The target was a KTSC domain-containing protein from unclassified Candidatus Hydrogenedentes, possibly a single domain of it.

Target sequence: MKTTAMASLKRITSAQMEAEHQALLRAFVYDAEGNTLTLHIRYPYEVDLDTIQTPSDLLGQVHHLSMKAWMTNVHLHFFIQRVCEIKEWNIYR

Starting minibinder sequence: DEEEEEEYLEEIDRELDDFSSSFNELLELVRNGDFDSKEEFEEEYLSNKSKWYEFLDRIDELDEEDLERFERRVRQLNKFLFLAMFALDLFYNQ

The two are predicted to dock like this:
Amino acid sequence: MKTTAMASLKRITSAQMEAEHQALLRAFVYDAEGNTLTLHIRYPYEVDLDTIQTPSDLLGQVHHLSMKAWMTNVHLHFFIQRVCEIKEWNIYR
Amino acid sequence: DEEEEEEYLEEIDRELDDFSSSFNELLELVRNGDFDSKEEFEEEYLSNKSKWYEFLDRIDELDEEDLERFERRVRQLNKFLFLAMFALDLFYNQ
């Protein structure tokens, strides 16, 4: 794709940025009882966080998710942030 | 010339195939631990990234119709490049 297309992503307001963040929070639903993170992006896609025990496991899950056409880099970034937040891992910002 | 343009677009397809192979190899090297140091991996990553952005700049001159042909593959390769950087951070910065 073009640098112009990538650059155009940064032309949103602070209010739009907050709304997009809240939409991501609503789409990524954590269930503490099952320790699952369900991604409501195209269809509900459930990730069992018990299968993610090491950072290597997280890489494997992110690689798998990246193969899905409906996952964007924004979704991948947010997924990593959420999992690290839930696991209290201090390895990604 | 329509034949010349299609040959150029096919060259772009082949270059995308080469990038796909290179980025997947980077990911496999990290997953398998098949490199001697973070610095060596980082050099290879930055080389691939530089070539990728040079390639994107070259094809940026294509019209919208031609760019649509490659959009999905470019998007996927951007995800692979993101993954390579994420992998570097996981295995060498924790």

All structures and outcomes below were predicted by computer, and none was verified in the laboratory.

Round 1 introduced Q76R/L90A into the binder's third helix, and the pair was predicted to be damaging. Binder Q76 had formed a hydrogen bond with the backbone of target S66, while binder L90 had rested against the hydrophobic side chains of target P55, L59 and I91. The variant could not be placed reliably on the target. Alanine is too short to fill the space of a leucine, and arginine is longer than glutamine and charged, so either substitution could have been responsible. The starting design was retained.

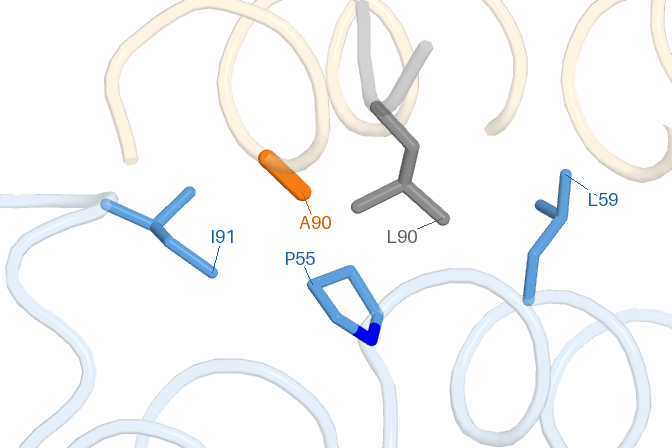
Binder L90A beside target P55, L59 and I91, with the old side chain in gray, the new one in orange and target residues in blue. Here and below, any dashes link polar atoms that lie close in one sampled model; the discussion ignores those that don't recur across predictions.

In round 2, Y53L/E71F was also predicted to be damaging and was discarded. Neither binder Y53, in the second helix, nor binder E71, in the third, had made a lasting contact with the target, yet the variant's binding mode was uncertain. The contacts did not explain this result, although losing an aromatic ring at one site and replacing a charge with a ring at another might have disturbed the binder's own structure.

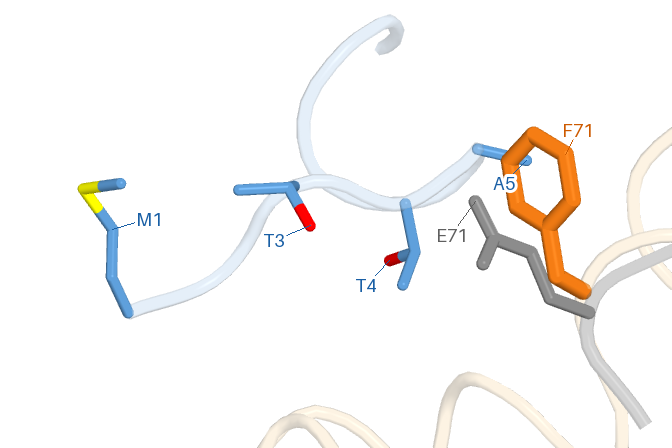
Binder E71F with target M1, T3, T4 and A5.

Round 3 tested D57E/K79R, which preserved both charges but was predicted to be damaging. Binder D57, in the second helix, had no consistent partner on the target. Binder K79, in the third, had hydrogen-bonded to the backbone of target S66, K68 and M71 while lying against target S66 and L76. Lysine's compact ammonium group can donate hydrogen bonds to surrounding carbonyl oxygens, an arrangement that arginine's broad, flat tip may fit poorly. K79R was therefore the likelier cause, though it was not tested alone. No dependable complex emerged, and the pair was dropped.

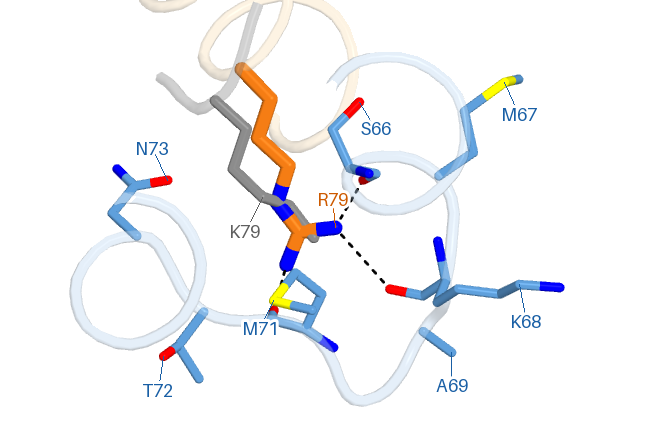
Binder K79R beside the target segment that includes S66, K68, M71 and N73.

V74L/F91E, in round 4, was predicted to be tolerated. Neither of these third-helix positions had engaged the target steadily. The longer binder L74 now reached target L9, whereas binder E91 remained uninvolved. The binder also shifted, bringing its E64, L67 and E71 against target T3, M6 and A5, respectively, and losing the hydrogen bond from its Q76 to target S66. The added contacts near the target's N terminus brought no net benefit, so the starting design remained the best design so far.

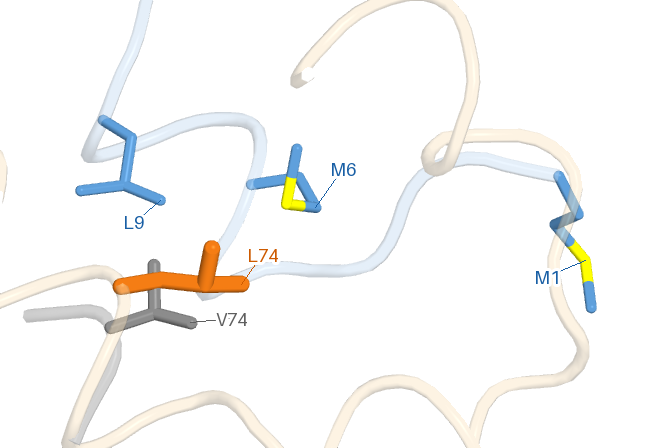
Binder V74L with target M1, M6 and L9.

Round 5 brought N24S/A84I, a combination predicted to be advantageous. Binder position 24, in the first helix, and position 84, in the third, lacked stable target contacts both before and after. The only change at the interface was loss of the hydrogen bond between binder Q76 and target S66, so contacts could not account for the gain. A larger hydrophobic residue at position 84 might have improved packing within the binder, but this was conjecture. Both substitutions were carried forward.

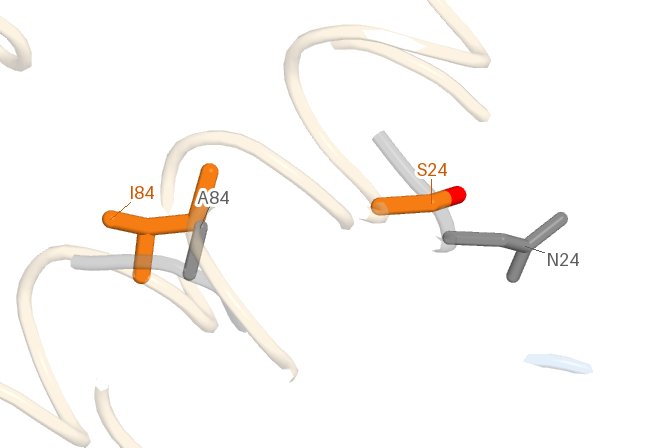
Binder N24S/A84I, with no target residue near enough to be drawn.

For Q76K/F86L, in round 6, the prediction was severely damaging. Binder Q76 had by then only grazed target S66, but binder F86, in the third helix, had sat among target L58, L59, V62 and I80. Such a cluster of aliphatic side chains suits a large nonpolar ring, and leucine may have left it underfilled. Because the variant had no clear placement, that explanation remained an inference, and the new charge at binder position 76 could also have contributed. Neither substitution was kept.

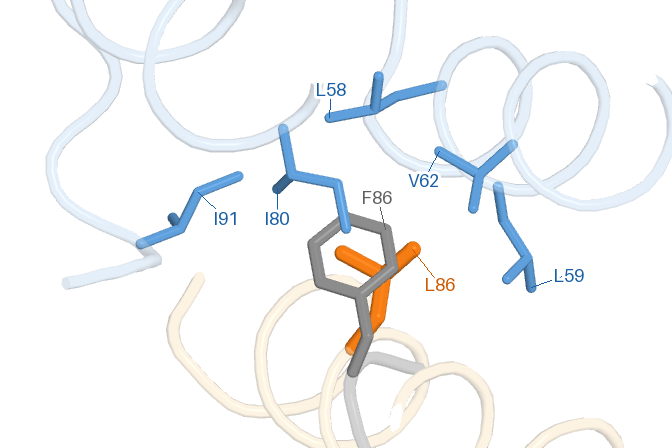
Binder F86L among target L58, L59, V62, I80 and I91.

Round 7 combined Q76M/N78Q and was likewise predicted to be strongly damaging. Binder Q76 and N78, both in the third helix, had made only glancing contacts, with target S66 and N73 respectively. Methionine removed a polar amide and glutamine moved another farther from the backbone, after which the binder's position became uncertain. Such light contacts hardly explained so large an effect, and the pair was set aside without either being singled out.

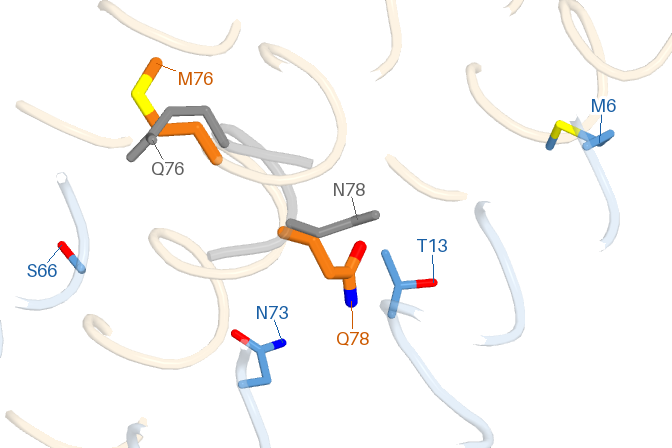
Binder Q76M/N78Q with target M6, T13, S66 and N73.

The substitutions of round 8, L27A/F82M, were predicted to be highly damaging and were rejected. Binder L27 had reached from the first helix to target H63, and binder F82 had leaned from the third helix against target L76, H77 and I80. Alanine gave up most of the leucine's nonpolar surface, while methionine replaced a rigid, flat ring with a flexible chain. Weakening either patch could plausibly explain why no convincing complex was obtained.

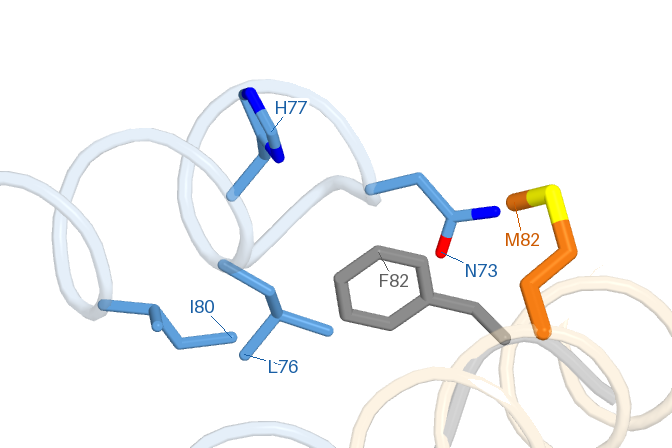
Binder F82M, superimposed on the earlier design's pose, with target N73, L76, H77 and I80.

In round 9, L83I/Q94V was predicted to be tolerated. Binder L83, in the third helix, had contacted target V62, H63 and S66; isoleucine kept the contacts with H63 and S66 but no longer met V62. Binder position 94, at the C terminus, had no steady contact as either residue. The result suggested that reaching target V62 from binder position 83 was dispensable. With nothing gained, the round 5 design remained the best design so far.

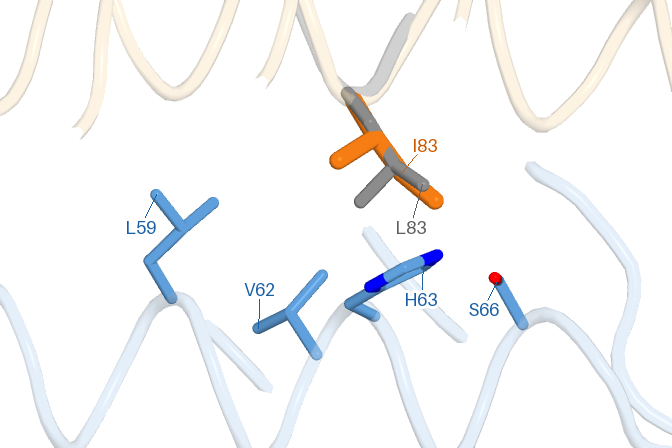
Binder L83I with target L59, V62, H63 and S66.

D60Q/L90K followed in round 10 and was predicted to be very damaging. Binder D60, in the second helix, had touched target A5, and binder L90 had still covered target P55, L59 and I91. A lysine there would bring a charge to a nonpolar patch, which may explain why the variant found no reliable position. Together with round 1, this suggested that binder position 90 needed hydrophobic bulk, although a second substitution was present each time. The pair was not adopted.

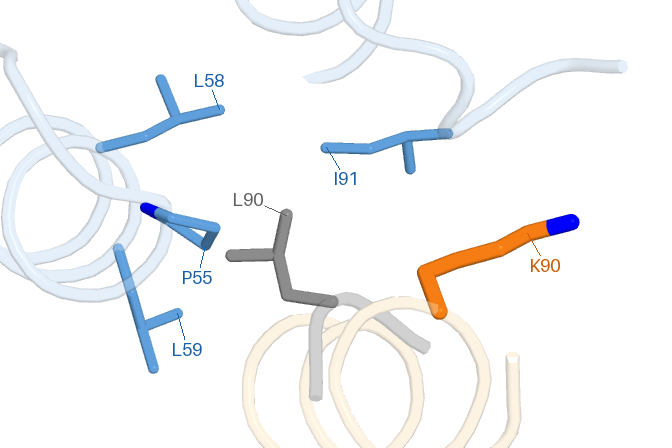
Binder L90K with target P55, L58, L59 and I91.

Round 11 introduced L27I/L83T, which was predicted to be strongly advantageous. Both binder positions bordered target H63. I27 preserved the leucine's contact with that histidine, while T83 kept H63 but gave up target V62 and S66. Binder Q76 also regained its hydrogen bond to the backbone of target S66. The smaller, partly polar threonine may have suited the histidine and let the third helix seat better, which would fit the lack of gain from the bulkier isoleucine in round 9. L27I could equally have mattered, however. Both were carried forward, even though position 83 now touched less of the target.

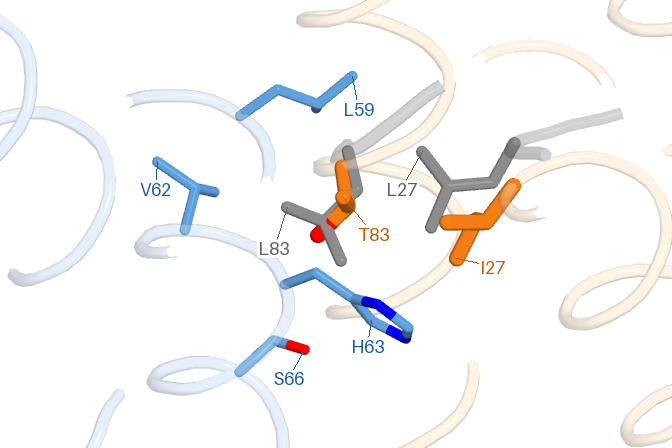
Binder L27I/L83T with target L59, V62, H63 and S66.

Predictions for round 12 showed D57Y/L62Q to be tolerated. In the best design so far, binder D57 had formed a salt bridge with target K2, and binder L62, in a loop, had brushed target T3. Neither replacement kept a regular contact. Losing both at no apparent cost suggested, as round 4 had, that the target's N terminus contributed little. The round 11 design stayed in place.

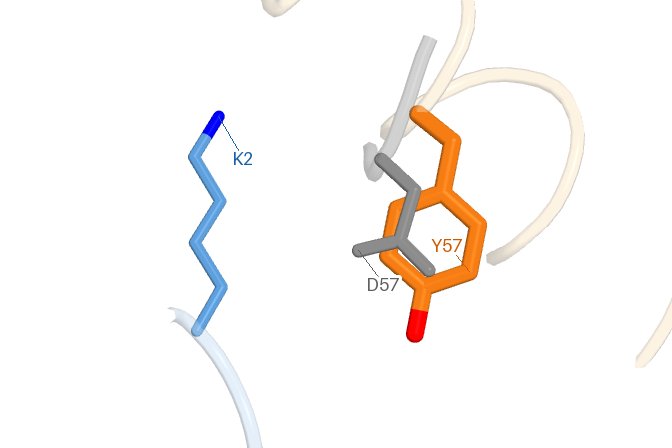
Binder D57Y with target K2.

In round 13, R31N/R75M was predicted to be severely damaging and was abandoned. Binder R31, in the first helix, had lain against target L59, presumably through the nonpolar stem of its side chain. Binder R75, in the third helix, had no persistent target contact. Asparagine would place a short polar group near the leucine and is also a poor helix former, either of which might have cost the variant its well-defined placement. An effect of R75M could not be excluded.

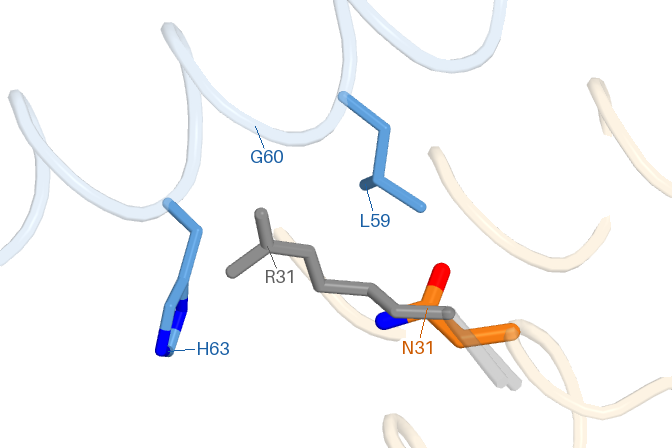
Binder R31N with target L59, G60 and H63.

Round 14 paired N78Q/F82L, and the predicted effect was again highly damaging. Binder N78 had only skimmed target N73, whereas binder F82 had spread across target N73, L76, H77 and I80. Leucine kept the hydrophobic character but lacked the ring's broad face, and the resulting complex was uncertain. As with methionine in round 8, loss of the ring was a plausible cause. N78Q had also appeared in the damaging pair of round 7, however, so both remained suspect and neither was kept.

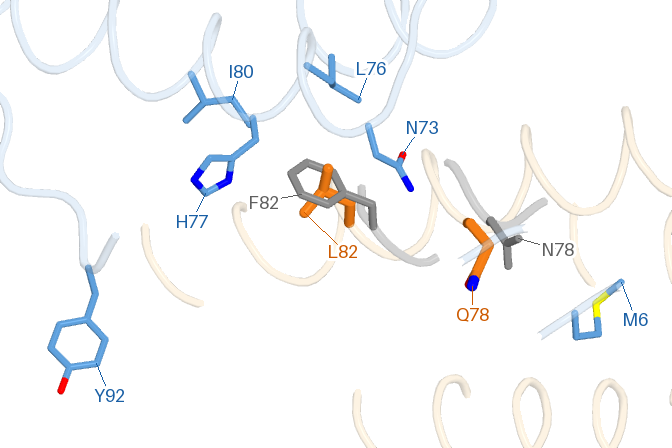
Binder N78Q/F82L with target M6, N73, L76, H77, I80 and Y92.

R31V/D89T, in round 15, was predicted to be advantageous. Binder V31 lost the arginine's contact with target L59 and lightly touched target H63 instead. In the third helix, binder T89 just reached target I91, where the aspartate had made no steady contact, and binder N93 gained a hydrogen bond to the backbone of that same isoleucine. Removing charges beside nonpolar target residues may have helped, though the separate contributions were unknown. Arginine was evidently not required at binder position 31, so any harm from asparagine in round 13 more likely reflected its own properties. This variant became the best design so far.

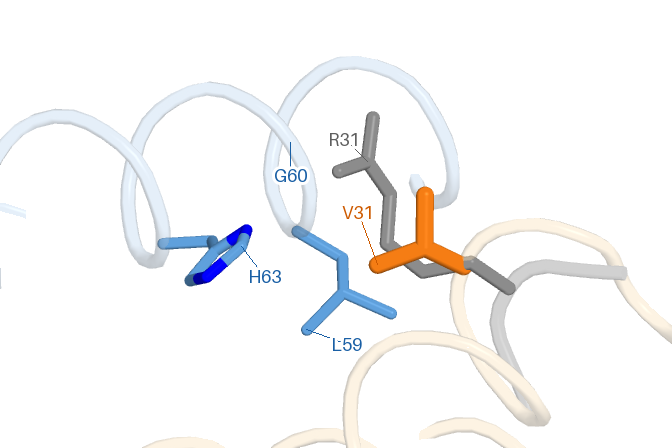
Binder R31V with target L59, G60 and H63.

Round 16 tested E25S/M85Q, which was predicted to be tolerated. Binder position 25, in the first helix, and position 85, in the third, had no sustained contact with the target in either design. Removing a charge at one and adding polarity at the other thus made little difference, and the substitutions were not carried forward.

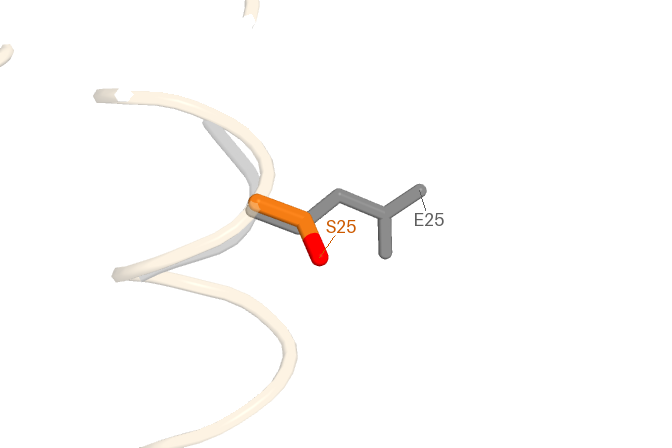
Binder E25S, with no target residue close enough to show.

In round 17, the prediction for Y45A/F91I was advantageous. Binder position 45, in the second helix, and position 91, in the third, each lost an aromatic ring, but neither engaged the target steadily before or afterward. Elsewhere, binder F80 lost its contact with target M67. The contacts offered no explanation for the gain, which may have arisen from adjustments within the binder. Both substitutions entered the best design so far.

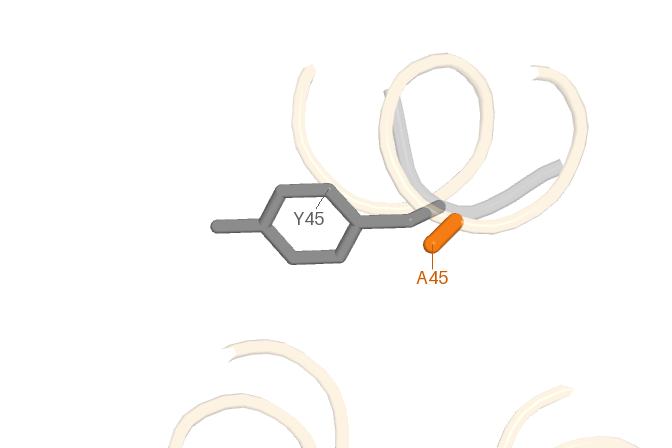
Binder Y45A, with no target residue within drawing range.

D36K/M85Q, the pair in round 18, was predicted to be tolerated. Neither the charge reversal in a binder loop nor the glutamine in its third helix produced a stable contact of its own. Binder V31 gained a backbone hydrogen bond to target S56 and a contact with target L59, and binder F80 returned to target M67, while binder N78 lost a backbone hydrogen bond to target N73. These rearrangements yielded no net gain, and the round 17 design was retained.

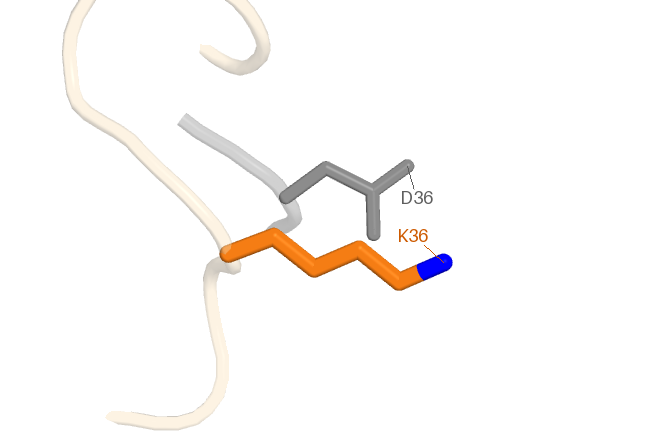
Binder D36K, with no target residue nearby to display.

Round 19 introduced K79V/F82Y, which was predicted to be damaging. Binder V79 nestled against target S66, M71, T72 and N73 and made a backbone hydrogen bond to N73, but it could not replace the lysine's hydrogen bonds to the backbone of target S66, K68 and M71. Binder Y82 kept the phenylalanine's contacts and added a hydrogen bond to target H77. Elsewhere, binder V31, F80 and L90 gained contacts with target H63, S66 and L59, respectively, while binder N78, T83 and F86 lost their links to target N73, H63 and Y92. Loss of the lysine's ammonium group seemed the likeliest cause, consistent with round 3, although the tyrosine was not tested separately. The pair was discarded.

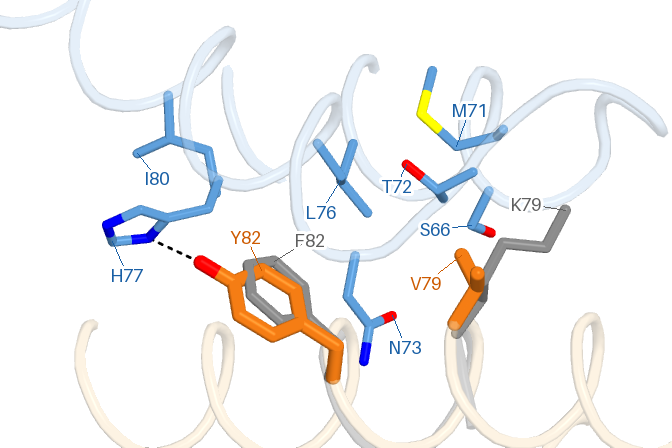
Binder K79V/F82Y with target S66, M71, T72, N73, L76, H77 and I80.

The best design overall was that of round 17, carrying N24S/L27I/R31V/Y45A/L83T/A84I/D89T/F91I. Together, these substitutions were predicted to be strongly advantageous relative to the start, and the interface was modelled with confidence.

Final minibinder sequence: DEEEEEEYLEEIDRELDDFSSSFSELIELVVNGDFDSKEEFEEEALSNKSKWYEFLDRIDELDEEDLERFERRVRQLNKFLFTIMFALTLIYNQ

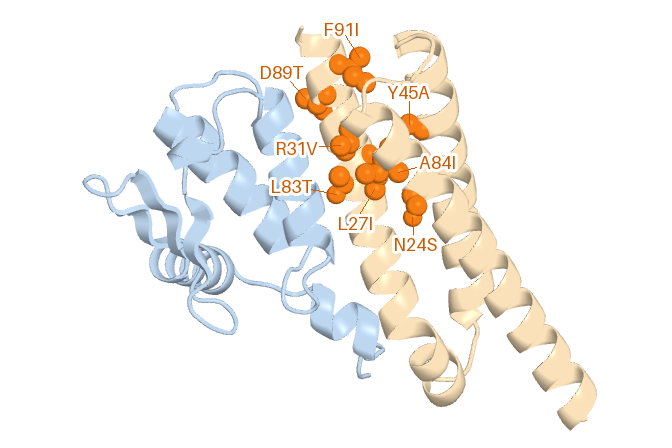
The final complex, with the target in pale blue, the binder in pale orange and side chains that differ from the start as orange spheres.

For this target, the predictions favored a binder whose third helix carried most of the interface. They supported a lysine at binder position 79 to bond with the backbone of target S66, K68 and M71, a phenylalanine at 82 against target N73, L76, H77 and I80, and another at 86 among target L58, L59, V62, I80 and Y92. Binder L90 supplied hydrophobic bulk at target P55, and binder V30 and A87 provided small nonpolar surfaces for target L59. Around target H63, the favored arrangement was binder I27 and F80 with a small threonine at 83. Binder Q76, N78 and N93 added hydrogen bonds to target S66, N73 and I91.

The predictions argued against replacing binder K79, exchanging the rings at 82 and 86 for nonaromatic side chains, shrinking or charging position 90, or altering Q76 and N78. They favored valine over asparagine at binder position 31 and gave no reward for extra contacts with the target's N terminus. Because every substitution was tested in a pair, these preferences remained inferences, and the gains in rounds 5 and 17 suggested that positions outside the interface also deserved attention.